# Editing a minibinder against phosphoheptose isomerase

The site on phosphoheptose isomerase poses a problem of mixed chemistry: a few aliphatic side chains lie among lysines and acidic residues on a largely helical surface. A binder must cover nonpolar atoms while leaving nearby charges paired or in water. Every structure and outcome here comes from computational prediction, with nothing measured in the laboratory.

Target sequence: MTDPEKEADKYLKKVADTINKIDRKKIAQLTDLMLTTYQKNGTIYIFGNGGSAANASHMTGDIIKDYSYGRKKRFKAICLSDNTPALMAYANDVSYEDVFVEQLKNFLDKDDLVIGISGSGNSMNVVKALLYAKEKGAKTVAFCGFDGGKIRGIADLALHAEINDMEVSEDVHLALAHCAKRIISKKIPPEK

Starting binder sequence: STAAEEAQQAEDNAELMRLLLQVLMKSDAPADFEVVRKALKAHKKEREEGPTPASREFFRRLRQALRDGDMARAARLLREQ

In silico complex, binder last:
């Protein structure tokens, strides 16, 4: 018999414990990469599938608005999961594995930052896009869960939710994104 | 010559990434993963520091080992760098 209170406790403890294991140096390194990209007028590309597409879109919106509003110099970000026509056209006409890397080919510069999100770490469209970014000399970040998969080894920096749970991984990834937002808000002086 | 050198370097980089992608698509072996990780780290170092005759020869040999599917040779090259 399922006990809802016990199940809620189990889930919430998994999220909390996983967050507590995150190496704070990795979070600091993420903010350093984002600030370096900003200083160079580069663009931050963020993408993922399913719940990670929602996380990518959310992070991008925060960068466009919360990081930037009221400032003379603004952050630039594009979520490669947001353009439905581009995704559908590439998935239908080329392959779903290419939906992110093909978009990077239109825009990516060596001074940009590329953030791939995959709970399993093995989503091939994320793997391909991160390898392309490395080929072009852009900095790369992976948000991953489980054992980190392929993208943990590919990216310059990995934010790794060490838990065999897709939903816990997604919750932790969004928490880390908000943590980075708070840190950057303190590092970037208010408009004067 | 500088433009030709940059074009050749770009082609070599693209081939390396294609070869590493093929390894990642065809293998789940931890040792092969380690080859990919070390190759990417070495490539990043070369990009940051600039290619040298030694680094160009190293990557030529690494690409050849990967083209040949010789993961043991690729691993040895990376240990000796």
């Amino acid at each position: 018999m399922t006990d809802p209170e016990k199940e809620a406790d189990k889930y919430l403890k998994k999220v909390a414990d996983t967050i507590n294991k995150i190496d704070r140096k990795k979070i600091a390194q993420l903010t350093d990469l984002m600030l370096t990209t900003y200083q160079k007028n580069g663009t931050i590309y963020i993408f993922g599938n399913g719940g990670s597409a929602a996380n990518a879109s959310h992070m991008t919106g925060d960068i466009i608005k919360d990081y930037s509003y009221g400032r003379k110099k603004r952050f630039k970000a594009i979520c490669l999961s947001d353009n439905t026509p581009a995704l559908m056209a590439y998935a239908n006409d080329v392959s779903y594995e290419d939906v992110f890397v093909e978009q990077l080919k239109n825009f990516l510069d060596k001074d940009d930052l590329v953030i791939g999100i995959s709970g399993s770490g093995n989503s091939m469209n994320v793997v391909k896009a991160l390898l392309y970014a490395k080929e072009k000399g852009a900095k790369t970040v992976a948000f991953c869960g489980f054992d980190g998969g392929k993208i943990r080894g590919i990216a310059d920096l990995a934010l790794h939710a060490e838990i065999n749970d897709m939903e816990v991984s997604e919750d932790v990834h969004l928490a880390l994104a908000h943590c980075a937002k708070r840190i950057i808000s303190k590092k970037i002086p208010p408009e004067k | 010559s500088t433009a030709a050198e940059e074009a050749q370097q770009a082609e070599d980089n693209a081939e390396l990434m294609r070869l590493l992608l093929q390894v990642l698509m065809k293998s789940d072996a931890p040792a092969d993963f380690e080859v990919v990780r070390k190759a990417l780290k070495a490539h990043k170092k070369e990009r940051e520091e600039g290619p040298t005759p030694a680094s160009r020869e190293f990557f030529r040999r690494l690409r050849q080992a990967l083209r040949d599917g010789d993961m043991a040779r690729a691993a040895r090259l990376l240990r000796e760098q």

Each candidate is made from, and compared with, the incumbent, the best design so far. Residues numbered up to 81 are the binder's; all higher numbers are the target's.

## Candidate 1: M17F

Binder M17, in helix 1, rests against target K134 and E135. With phenylalanine there, predicted affinity rises sharply, and the candidate becomes the incumbent. The ring keeps both contacts and reaches L131, probably covering more nonpolar surface than the flexible methionine. Binder E48 loses its salt bridge to K139.

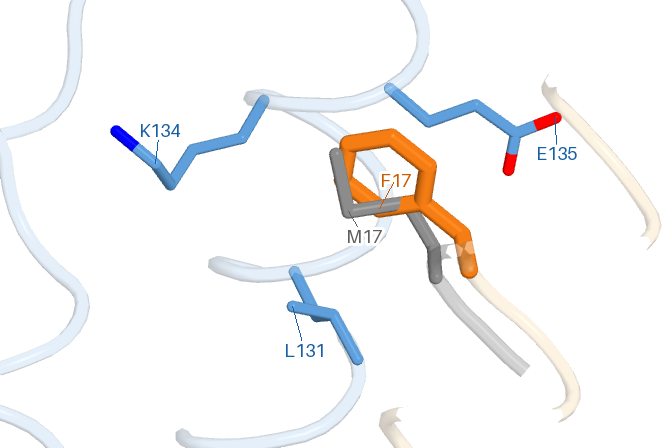
M17F beside L131, K134 and E135, with the old side chain gray, the new one orange and target residues blue. Only one of the repeated predictions is pictured each time, with dashes for its possible hydrogen bonds; the text counts only contacts that most of the models share.

## Candidate 2: F17R+R37H

F17 touches target L131, K134 and E135, while R37 in helix 2 meets G153. The pair is strongly disfavored by the calculation and dropped. No reliable binding arrangement emerges. A charge beside L131 may be costly, although neither edit is isolated.

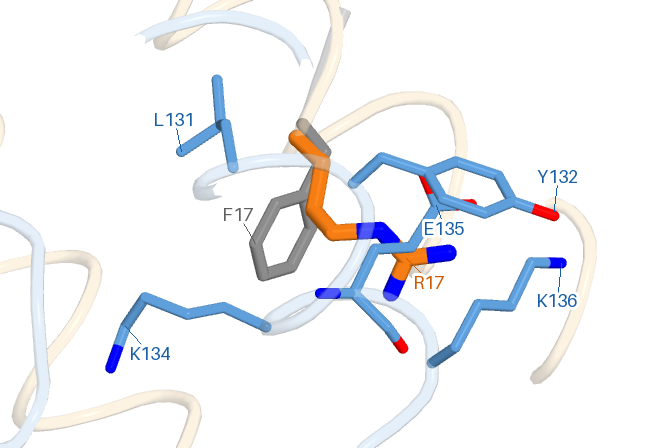
F17R overlaid on the incumbent's pose, near target L131, K134 and E135.

## Candidate 3: F17V+L21F

Binder F17 and L21, a helical turn apart, share target L131, and L21 also contacts K128. Predicted affinity falls steeply, so the incumbent stays. The complex cannot be modelled confidently; a ring at 21 apparently cannot replace the one at 17.

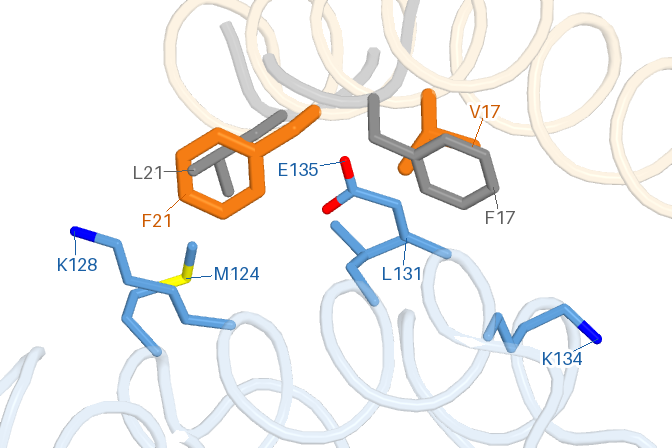
F17V+L21F with target M124, K128, L131, K134 and E135.

## Candidate 4: M25E+E46R

M25 in helix 1 lies against target M124, whereas E46 in helix 2 has no lasting partner. The combination is predicted to stabilize the complex and is carried forward. E25 still touches M124 but approaches the like-charged E97, R46 makes no steady contact, and binder L24 loses I154. These contacts do not explain the gain.

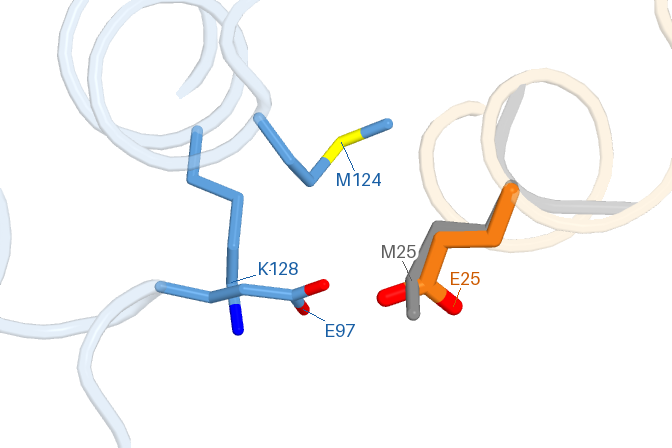
M25E with target E97, M124 and K128.

## Candidate 5: N13E+F17V

In helix 1, N13 grazes target E135, which F17 also contacts. The edits are predicted to diminish binding greatly and are discarded. The binder's placement becomes uncertain. Valine may be too short to replace the ring, and E13 may repel E135.

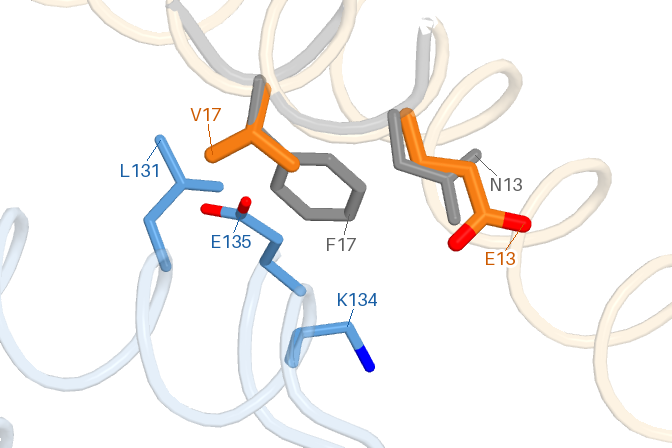
N13E+F17V overlaid on the incumbent's pose, beside target L131, K134 and E135.

## Candidate 6: R79A

R79, in helix 4, has no sustained contact with the target. Predicted affinity is essentially unchanged, and arginine stays. Alanine is equally uninvolved, and a new hydrogen bond from binder R47 to the K134 backbone brings no evident benefit.

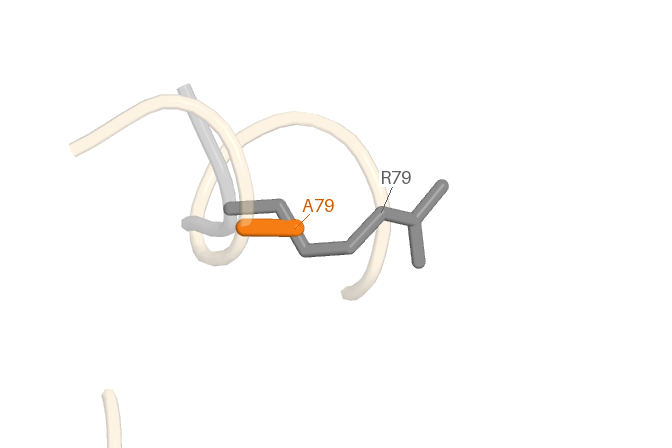
R79A, with no target residue close enough to draw.

## Candidate 7: A29S+F33M

Loop residue A29 has no steady partner, while F33 in helix 2 leans on target K150 and G153. The calculation favors this candidate, making it the incumbent. S29 remains uninvolved and M33 touches only K150, but binder L24 gains V127, L131 and I154. A more pliable residue at 33 may let helix 1 settle closer, though S29 could also contribute.

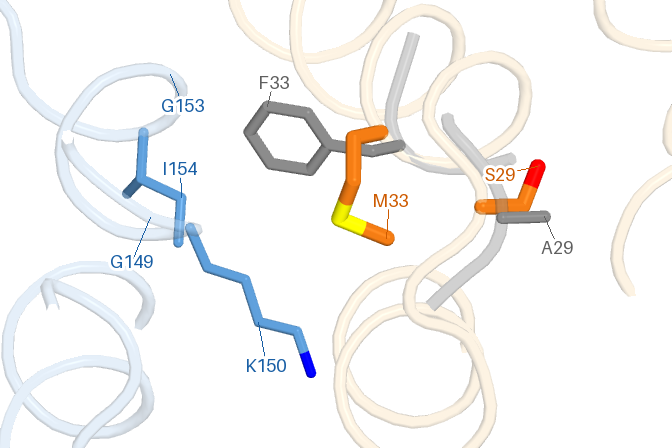
A29S+F33M with target G149, K150, G153 and I154.

## Candidate 8: E25D+L40Q

E25 sits near target E97, and L40 in helix 2 nestles against L131, K134 and I154. The edits are predicted to destabilize the complex severely and are rejected. D25 remains near E97 and touches M124. Q40 keeps leucine's neighbors, but binder S27 and M33 lose K150. Placing an amide against aliphatic residues is a plausible cost, inseparable here from that of D25.

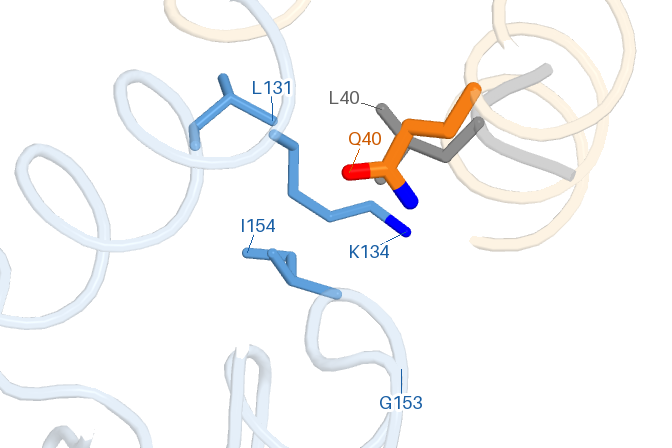
L40Q with target L131, K134, G153 and I154.

## Candidate 9: L24V+R37N

L24 in helix 1 contacts target V127, L131, K150 and I154, and R37 meets G153. The calculation is indifferent, so the incumbent remains. V24 retains only K150, including the backbone hydrogen bond, N37 keeps G153, and binder F17 loses L131. The contacts leave unclear why this thinner packing is tolerated.

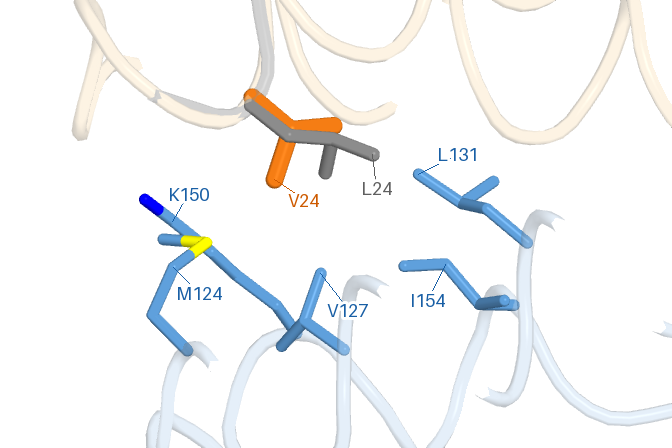
L24V with target M124, V127, L131, K150 and I154.

## Candidate 10: N13H+F17H

Histidines replace N13, which skims target E135, and F17, which spans L131, K134 and E135. Predicted affinity decreases greatly, and neither is kept. H17 misses K134, while binder L24 loses L131 and S27 its backbone hydrogen bond to K150. A smaller, polar ring may suit this patch poorly.

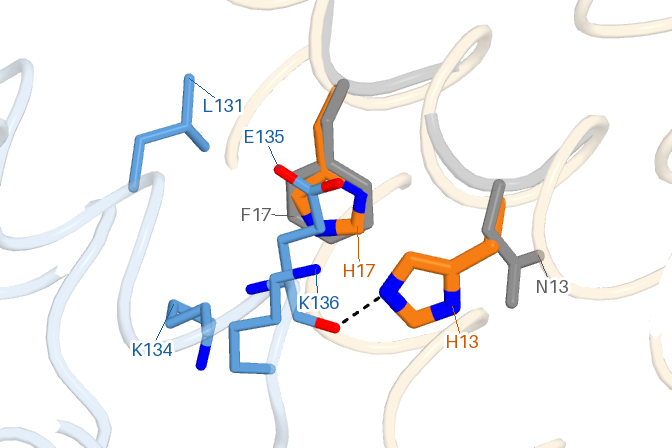
N13H+F17H with target L131, K134, E135 and K136.

## Candidate 11: R79D

This edit reverses the charge of R79, which lacks a regular target partner. Predicted affinity holds level, and the edit is not adopted. D79 also makes no steady contact, suggesting that charge here matters little.

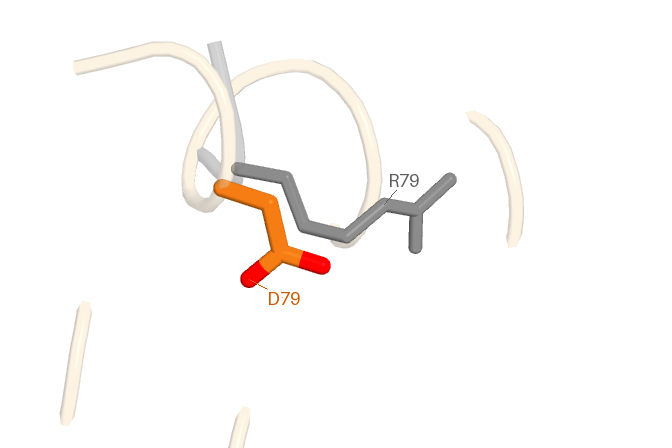
R79D, with no target residue near enough to show.

## Candidate 12: A14R+F17Y

A14 in helix 1 brushes target E135, beside F17 on L131, K134 and E135. The calculation finds little difference, leaving the incumbent in place. Y17 preserves those contacts, R14 remains marginal, and binder R47 gains a hydrogen bond to the K134 backbone. Tyrosine's six-membered ring probably does the same work as phenylalanine's.

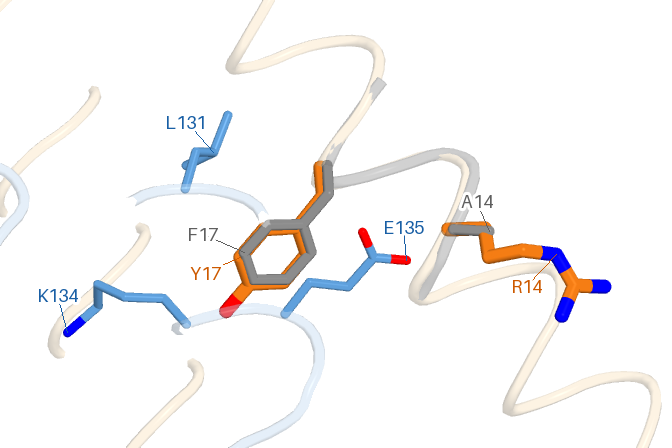
A14R+F17Y with target L131, K134 and E135.

## Candidate 13: F17A+H43F

F17 covers target L131, K134 and E135, while H43 in helix 2 has no persistent contact. Predicted affinity falls, and the pair is set aside. Both A17 and F43 touch only E135, and binder L24 loses L131. The added ring seems unable to make up for the one removed.

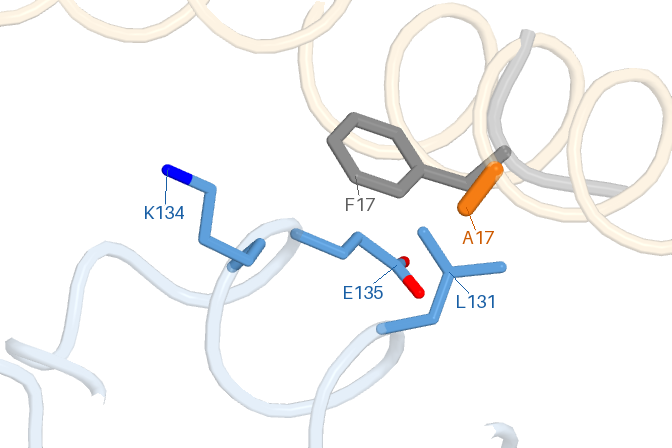
F17A with target L131, K134 and E135.

## Candidate 14: F17A+R47S

The same truncation of F17 accompanies an edit to R47 in helix 2, which hydrogen-bonds to the target's E135 backbone and touches G137. The candidate is heavily disfavored by the calculation and dropped. A17 retains only E135, and S47 has no steady partner. The larger loss than with F17A+H43F suggests that R47 helps, or that F43 partly compensates there.

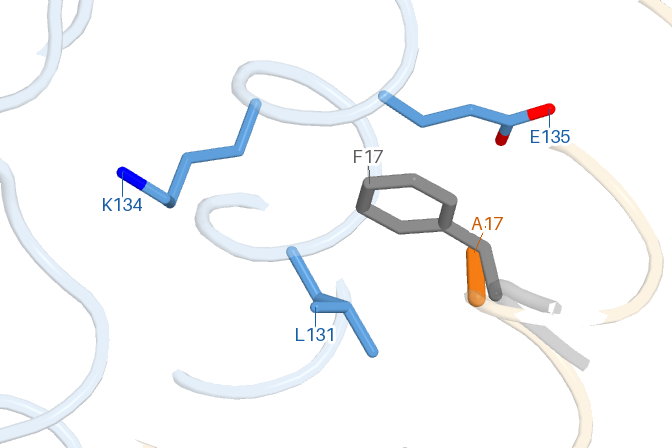
F17A beside target L131, K134 and E135.

## Candidate 15: F17E+L40V

F17 and L40 contact target L131 and K134 from different helices. Predicted affinity decreases sharply, and the incumbent stands. No dependable pose is found, plausibly because an acid near E135 and a shorter residue at 40 together undermine the nonpolar packing.

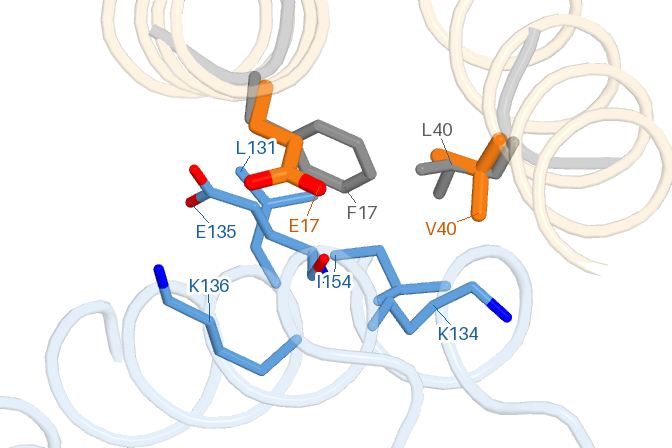
F17E+L40V overlaid on the incumbent's pose, near target L131, K134, E135 and I154.

## Candidate 16: A14T+F17M

A14 only just reaches target E135, whereas F17 lies across L131, K134 and E135. The pair is predicted to diminish binding substantially and is discarded. T14 hydrogen-bonds to E135, but M17 misses K134 and binder L24 loses L131. The new bond apparently cannot offset the missing ring.

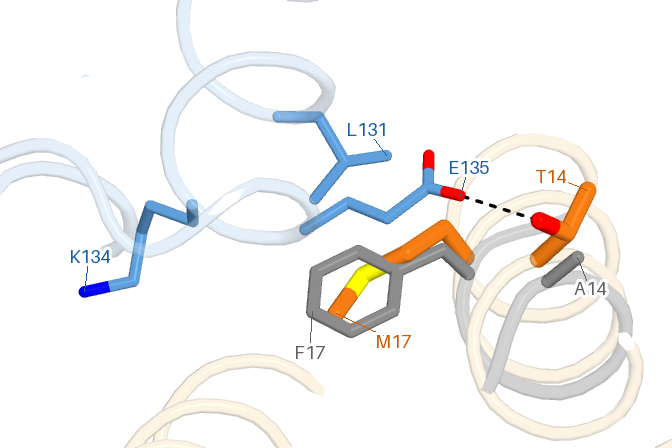
A14T+F17M with target L131, K134 and E135.

## Candidate 17: Q22E+D68N

Neither Q22 in helix 1 nor D68 in helix 3 consistently meets the target. Predicted affinity stays about the same, and neither edit is retained. The replacements likewise lack partners, which probably explains the indifference, although binder E25 picks up M124.

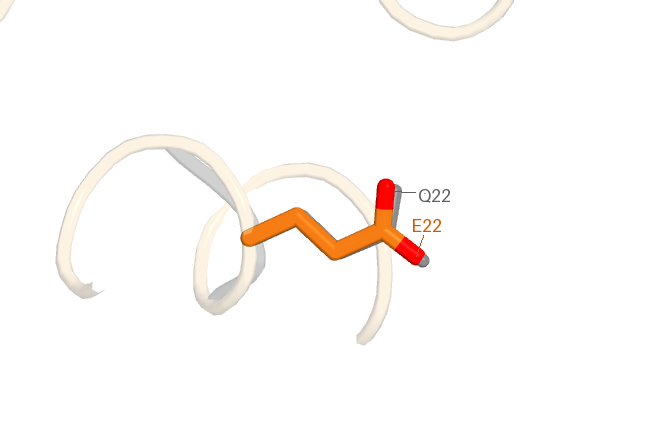
Q22E, with no target residue within drawing distance.

## Candidate 18: F17M

Methionine alone replaces F17, the ring against target L131, K134 and E135. The reversion is predicted to destabilize the complex, so phenylalanine stays. M17 lacks the L131 contact, and binder S27 and R47 lose their hydrogen bonds to the target. The ring may therefore steady the wider interface.

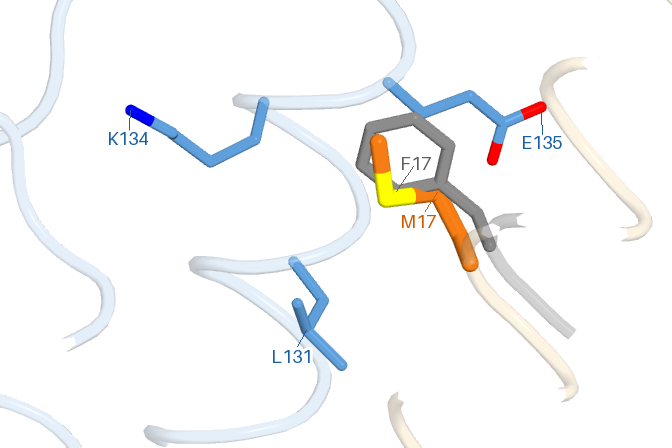
F17M with target L131, K134 and E135.

## The resulting design

The best design is candidate 7, carrying M17F+M25E+A29S+F33M+E46R. Its predicted affinity is far above that of the start, and its interface is modelled with confidence.

Final binder sequence: STAAEEAQQAEDNAELFRLLLQVLEKSDSPADMEVVRKALKAHKKRREEGPTPASREFFRRLRQALRDGDMARAARLLREQ

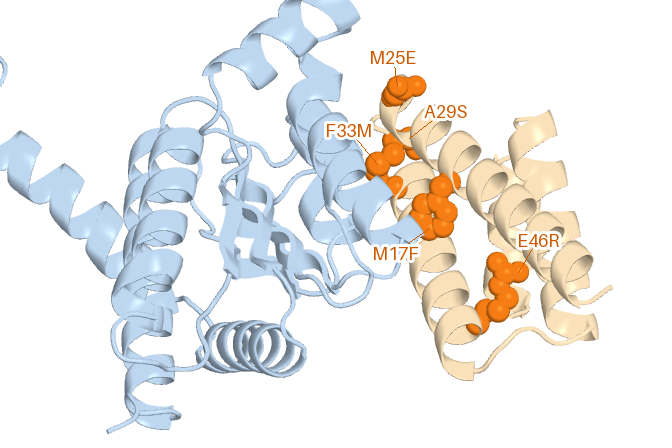
The final complex, with the target pale blue, the binder pale orange and side chains that differ from the start as orange spheres.

## What the predictions favor

The clearest preference is for a six-membered aromatic ring at binder position 17, across target L131, K134 and E135. Phenylalanine is supported by single edits in both directions, and tyrosine is tolerated alongside A14R. Leucines 21, 24 and 40 complete the nonpolar cover of L131. Position 24 accepts valine alongside R37N, and methionine at 33 is favored together with S29.

Polar contacts border this core. Binder L24 and S27 make backbone hydrogen bonds to target K150, D28 forms a salt bridge with K150, K44 pairs with D156, and the long R47 reaches the E135 backbone. Their individual contributions are untested.

The predictions argue against small, charged or histidine side chains at 17 and, less certainly, polar or shorter ones at 40, although this evidence comes from paired edits. The substitutions tried away from the interface at 22, 68 and 79 offer no predicted gain.